Sequence edits in a nanobody against an AAA+ ATPase domain-containing protein

The target was an AAA+ ATPase domain-containing protein, represented by this sequence: MASVILYGPPGSGKTTLAALVSQATGRRFEALSALSAGVKEVRAVIDEARRGLLAGEQTVLFIDEVHRFSKTQQDALLSAVENRVVLLVAATTENPSFAVVAPLLSRSLILQLRPLTPTTFGSSCSVRSRIPAGSAGAWW

Starting nanobody, numbered sequentially along the chain: DVQLQESGGGLVQAGGSLRLSCAASGSVSSFIYMGWWRQAPGKEREFVARIKPNGRAILADSVKGRFTISIDSAENTLALQMNRLKPEDTAVYYCFAFDGREYWGQGTQVTVSS

Backbone model:
Amino acid sequence: MASVILYGPPGSGKTTLAALVSQATGRRFEALSALSAGVKEVRAVIDEARRGLLAGEQTVLFIDEVHRFSKTQQDALLSAVENRVVLLVAATTENPSFAVVAPLLSRSLILQLRPLTPTTFGSSCSVRSRIPAGSAGAWW
Amino acid sequence: DVQLQESGGGLVQAGGSLRLSCAASGSVSSFIYMGWWRQAPGKEREFVARIKPNGRAILADSVKGRFTISIDSAENTLALQMNRLKPEDTAVYYCFAFDGREYWGQGTQVTVSS
């Protein structure tokens, strides 16, 4: 399994948690904003991750608000996940059963985040203090 | 609130060069990545280039080999060096930064005359 879906309300620390996955796995961190990303940027980021993999670099790709991607864009992500080009961490405030195409959903571990921090990892709101905003790029 | 201000746009003949700069009110090292997008009249905004604070860059295929993106941490700026400009590079160029939220500049006009 090579994919994680972070399901939770805004402000639940989804970006910070994705950065921790990158740190914990020793992978590069790349991010896409679904509000700004077009097909060209998505393909360019995936192509760079593929080139990095050939050089022994592994990549965590974080996509915020993945529900805003078209099915065509999600299908492109599925190919990258299936071929282990990236470890996908997709975030959504929408129900993953409706927001994510079924093949990607079936390959994903779903982590439901809550505002009141039912933390089996102790990672929700307190994670922000471990990755200061000014140093987020330094860890990637 | 982060503010981004572009500069360096202008009119240039085909084959020429321009250097765009983007000043950020916050530290450029605080973003997950920064980049440049462009929009020609009547077209959708399109990706040009992006860069992480560690210097790793990704460029669109249409500009590879001609454009270079860089971060100058000492000057706290993002730059786009544009060489061998073509008329199809004519657009408004927008500075962009992402830290979990999106920040956009107001844009700078680049016009490449044939």
């Amino acid at each position: 399994m090579a994919s994680v879906i972070l399901y939770g309300p805004p402000g639940s620390g989804k970006t910070t948690l994705a950065a921790l996955v990158s740190q914990a796995t020793g992978r590069r961190f790349e991010a896409l904003s679904a509000l700004s990303a077009g097909v060209k940027e998505v393909r360019a980021v995936i192509d760079e991750a593929r080139r990095g993999l050939l050089a022994g670099e592994q990549t965590v790709l974080f996509i915020d608000e993945v529900h805003r991607f078209s099915k065509t864009q999600q299908d492109a992500l599925l190919s990258a996940v299936e071929n282990r080009v990236v470890l996908l961490v997709a975030a959504t405030t929408e129900n993953p059963s409706f927001a994510v195409v079924a093949p990607l959903l079936s390959r994903s571990l779903i982590l439901q985040l809550r505002p009141l921090t039912p933390t089996t990892f102790g990672s929700s709101c307190s994670v922000r203090s471990r990755i200061p905003a000014g140093s987020a790029g330094a860890w990637w | 609130d982060v503010q981004l201000q572009e500069s360096g746009g202008g009119l240039v003949q085909a084959g020429g060069s321009l250097r765009l700069s983007c000043a950020a009110s916050g530290s450029v090292s605080s973003f997950i990545y920064m980049g440049w997008w462009r929009q020609a009249p009547g077209k959708e905004r399109e990706f040009v280039a992006r860069i992480k604070p560690n210097g790793r860059a990704i460029l669109a295929d249409s500009v590879k080999g001609r454009f270079t993106i860089s971060i100058d941490s000492a000057e706290n700026t993002l730059a786009l060096q544009m060489n061998r400009l073509k008329p199809e590079d004519t657009a408004v160029y927008y500075c962009f930064a992402f830290d979990g939220r999106e920040y956009w500049g107001q844009g700078t006009q680049v016009t490449v005359s044939s």

All structures and effects on binding were computed predictions rather than laboratory measurements.

Step 1. After K52R, the predicted affinity for the target was far lower. In CDR2 of the starting design, K52 had formed a salt bridge with target E30, hydrogen-bonded to the backbone of target F29 and W140, and rested against W140. The variant could not be placed reliably on the target. Arginine kept the charge, so its bulkier end may have fitted poorly. The starting design remained the template, the best design so far and the basis for the next edit.

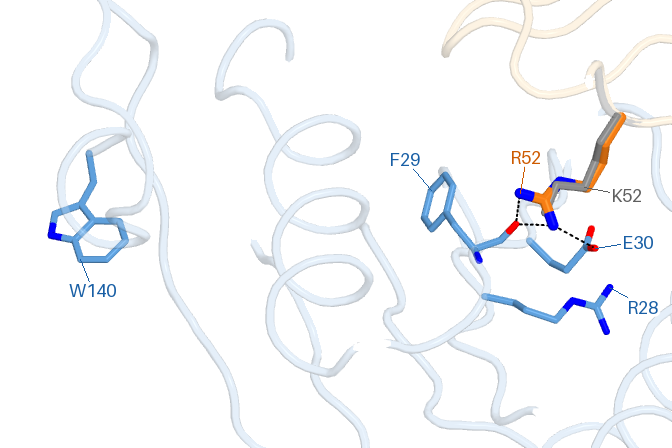
K52R near target R28, F29, E30 and W140, with the old side chain in gray, the new one in orange and target residues in blue. Each close-up shows one of several predicted models, with close polar atoms joined by dashes; the text follows the consensus of the predictions, so the two can differ.

Step 2. Introduced into the template, P53S was about neutral for predicted binding. Neither proline nor serine at this CDR2 position made a consistent contact with the target, which probably explained the tolerance. The edit was not kept.

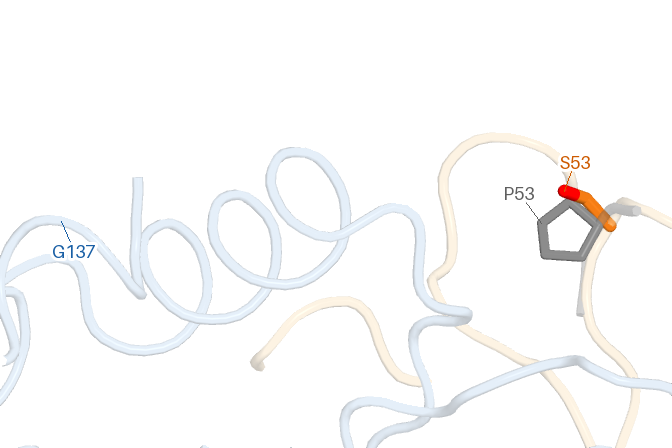
P53S shown with target G137.

Step 3. With F31L+N54L in place, the binder was predicted to outperform the template. In CDR1, F31 had made no lasting contact, whereas L31 lay against target W139 and hydrogen-bonded to it through the backbone. Binder M34, P53 and I71 also gained contact with W139, suggesting a nonpolar seat for its indole ring. In CDR2, N54 had only grazed target W140, and L54 made no consistent contact. Binder K52 lost its salt bridge with target E30, and binder R56 its packing against target R28. The edits were not tested separately, and both entered the template.

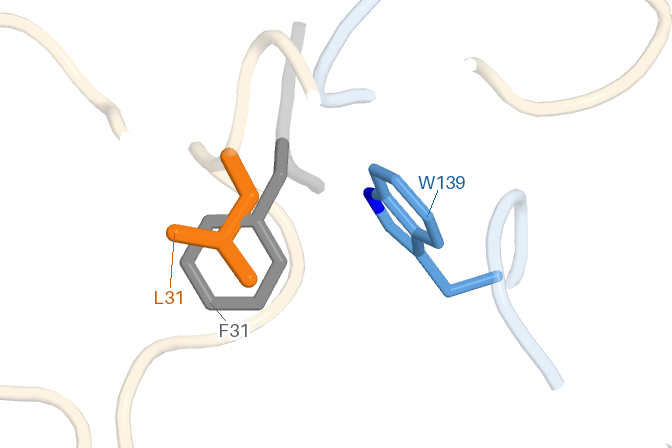
F31L shown with target W139.

Step 4. The computed affinity for L59V showed little departure from that of the template. Leucine and valine at this CDR2 position both only brushed target A44, so shortening the side chain probably cost little. Binder W37 lost a contact with target S36 without evident effect. The template kept L59.

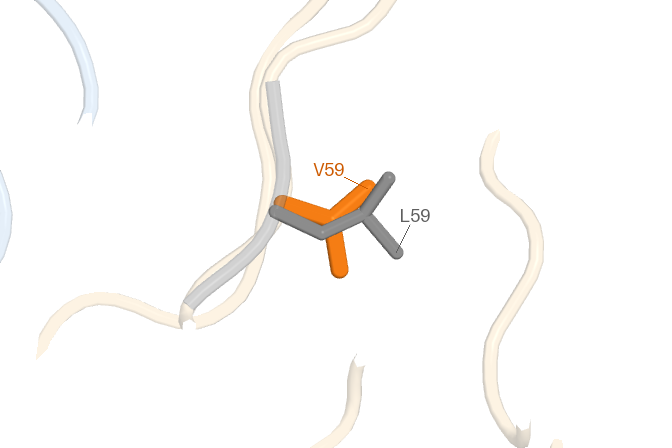
L59V, with no target residue close enough to be drawn.

Step 5. There was reason to expect that R50E+R56Y made binding far weaker. In CDR2, R50 had formed salt bridges with target E30 and E41, hydrogen-bonded to the backbone of target A31 and touched target V45. Binder R56 had paired with target E48 and E57. No dependable complex emerged for the variant. Removing two positive charges and adding a negative one probably set the loop against this acidic surface, although the step did not separate the edits. Both were discarded.

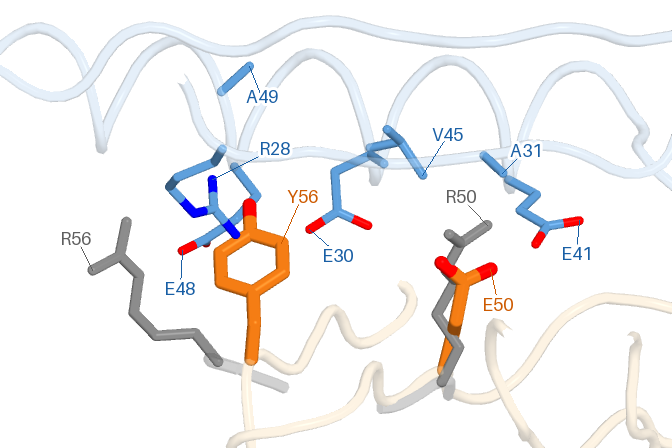
R50E+R56Y overlaid on the template's pose, near target R28, E30, A31, E41, V45 and E48.

Step 6. It seemed from the prediction that the Y33E variant bound much less strongly than the template. Y33 in CDR1 had packed against target A31, and the variant's position on the target was uncertain. Glutamate removed an aromatic surface and may also have been repelled by nearby target E41. Y33 was retained.

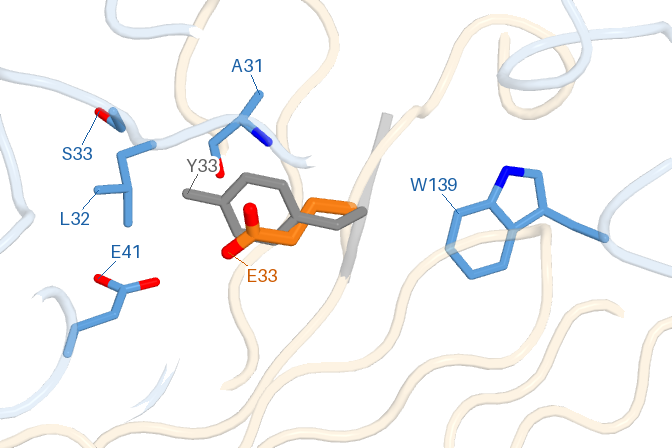
Y33E overlaid on the template's pose, near target A31, L32, S33, E41 and W139.

Step 7. After R56Y alone, the modelled affinity was lower. Binder R56 had formed salt bridges with target E48 and E57 despite lying near the like charge of target R28, while tyrosine only skimmed R28. Binder K52 regained its bridge to target E30, and binder W37 lost contact with target S36. The arginine's attractions apparently outweighed its repulsion, and R56 stayed. This decline was smaller than in step 5, implying that R50E had added to the damage there.

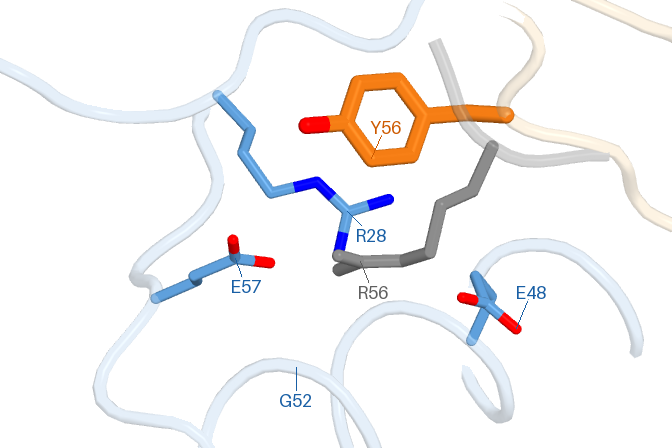
R56Y shown with target R28, E48, G52 and E57.

Step 8. Introduced into CDR3, F96P was a large setback for predicted binding. Binder F96 had rested on target S36, and the variant had no well-defined binding position. Proline removed the aromatic ring and, lacking a backbone amide hydrogen, may also have distorted the base of the loop. The template was unchanged.

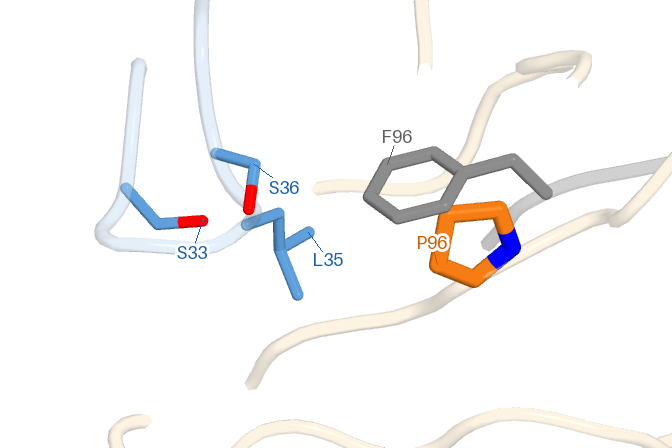
F96P shown with target S33, L35 and S36.

Step 9. With K52N in place, the binder surpassed the template in predicted affinity. K52 had hydrogen-bonded to the backbone of target F29, whereas N52 made only glancing contact with target F29, E30 and W139. Binder R56 regained packing against target R28 and lost its bridge to target E48. These contacts did not explain the gain, although together with step 1 the result suggested that a short, neutral side chain suited this position better than a long, positive one. K52N was carried forward.

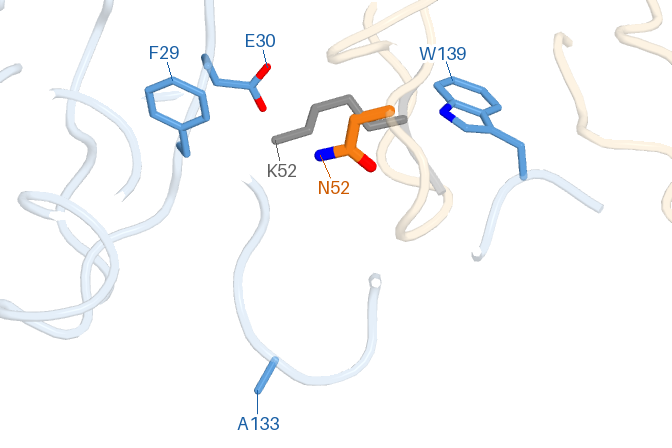
K52N shown with target F29, E30, A133 and W139.

Step 10. The computed affinity for R50N+I58V showed a steep decline from the template. Binder R50 had bridged target E30 and E41, and I58 in CDR2 had lain along a target helix at A44, V45 and E48. The variant could not be positioned with confidence. Lost charge pairing and reduced packing were both plausible causes, and neither edit was kept.

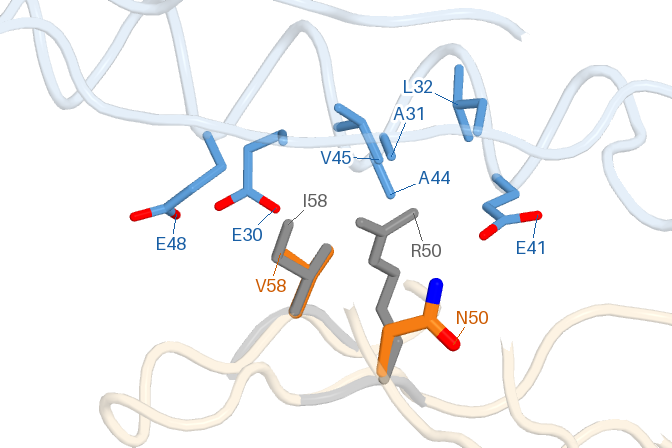
R50N+I58V overlaid on the template's pose, near target E30, A31, E41, A44, V45 and E48.

Step 11. L31H was expected to make binding weaker. Binder L31 had provided packing and a backbone hydrogen bond to target W139, but H31 held no stable contact. Binder M34 and P53 also lost contact with W139, and binder V28 with target W140. The more polar histidine probably unsettled the nonpolar cluster around these tryptophans. The template kept L31.

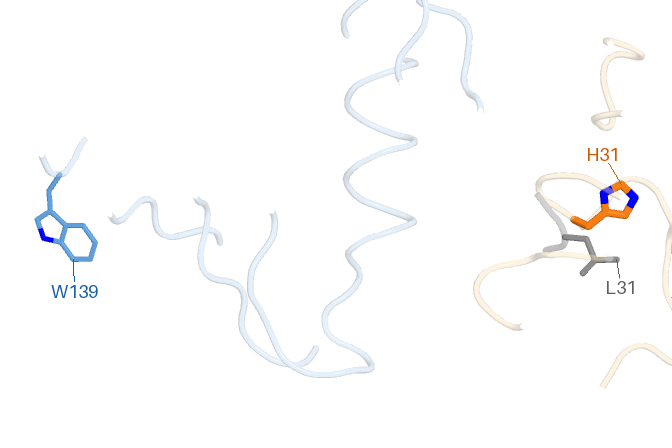
L31H shown with target W139.

Step 12. The R50S variant appeared, as modelled, to bind far less strongly than the template. Binder R50 had engaged target E30, A31, E41 and V45, and no reliable complex was obtained with serine. A short, uncharged side chain presumably could not span the two glutamates. This single edit showed that replacing R50 sufficed for a large predicted loss, and it was dropped.

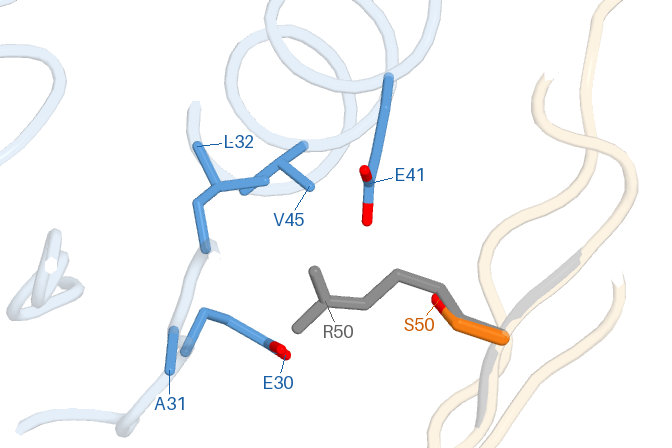
R50S overlaid on the template's pose, near target E30, A31, L32, E41 and V45.

Step 13. After R50F+F96W, the predicted affinity was much lower. The variant's placement was unresolved, so its contacts could not be read. Phenylalanine offered bulk but could not reproduce the salt bridges from binder R50 to target E30 and E41, which may have been enough to cause the loss. Whether tryptophan could replace binder F96 against target S36 remained unknown. Neither edit was adopted.

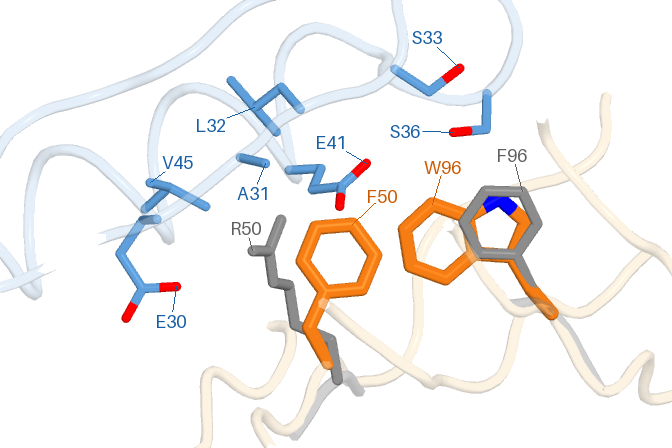
R50F+F96W overlaid on the template's pose, near target E30, A31, S33, S36, E41 and V45.

Step 14. Introduced together, R50N+E102L were a severe setback for modelled binding. In CDR3, E102 had hydrogen-bonded to target S33 and S36, including the S36 backbone, and packed against target S33 and L35. The variant had no trustworthy docked position. Leucine could not supply those hydrogen bonds, but the simultaneous loss of the binder's R50 salt bridges obscured its contribution. The template was retained.

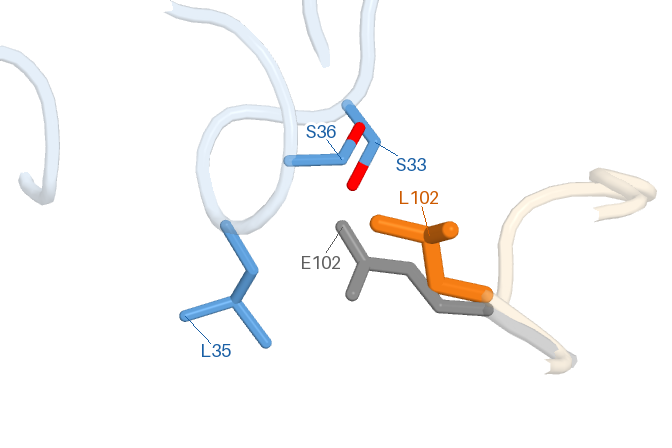
E102L overlaid on the template's pose, near target S33, L35 and S36.

Step 15. With E102H in place, the binder was predicted to fall far short of the template. Binder E102 had held the target loop at S33, L35 and S36, and no reliable arrangement was found with histidine. An imidazole ring probably could not match the way a carboxylate accepted hydrogen bonds from this loop. The edit was set aside.

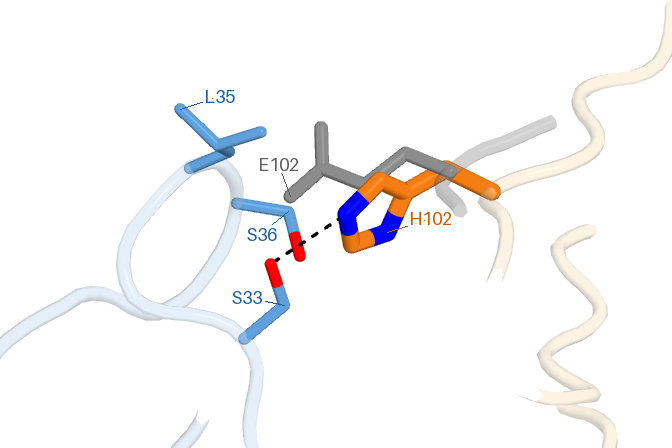
E102H shown with target S33, L35 and S36.

Step 16. The computed affinity for E102D was an improvement over the template. Binder D102 kept the hydrogen bond to target S33 and the packing against target L35, but lost the hydrogen bonds to target S36 and the packing against S33. The contacts did not account for the gain. Aspartate may have supplied the same carboxylate with less flexibility to give up on binding. E102D was kept.

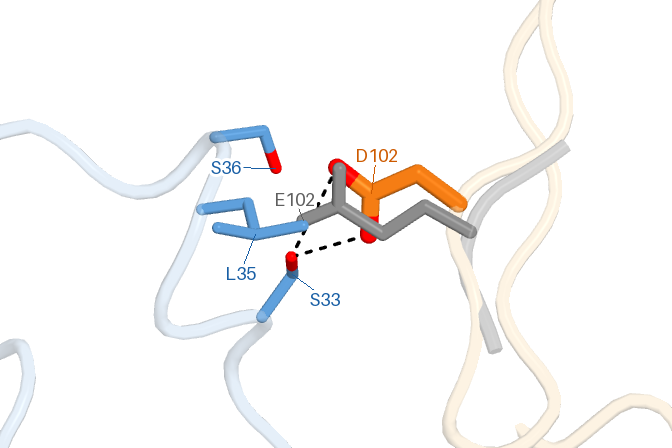
E102D shown with target S33, L35 and S36.

The best design carried F31L+K52N+N54L+E102D. It had a confidently modelled interface and was predicted to bind far better than the starting nanobody.

Final sequence: DVQLQESGGGLVQAGGSLRLSCAASGSVSSLIYMGWWRQAPGKEREFVARINPLGRAILADSVKGRFTISIDSAENTLALQMNRLKPEDTAVYYCFAFDGRDYWGQGTQVTVSS

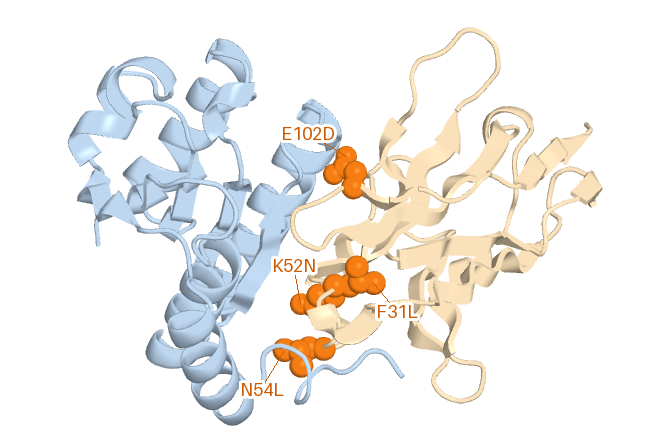
The final complex, with the target in pale blue, the binder in pale orange and the side chains that differ from the start as orange spheres.

Overall, the predictions favored positive charge facing the target's glutamates. Binder R50, between target E30 and E41, was the clearest case, since every variant lacking it fared far worse. Binder R56, paired with target E57 in the final design, was preferred to tyrosine. They also favored a nonpolar surface around target W139 and W140, formed by binder V28, L31, M34, P53 and I71, and a carboxylate at binder position 102 facing target S33, with aspartate ahead of glutamate. Aromatic binder residues Y33 and F96, against target A31 and S36 respectively, appeared worth keeping, although each was replaced alone only once. Asparagine was the best residue tried at binder position 52, while P53S and L59V made little difference when tested.

In the binder, the predictions argued against replacing R50, and against arginine at 52, glutamate at 33, proline at 96 and histidine at 31 or 102.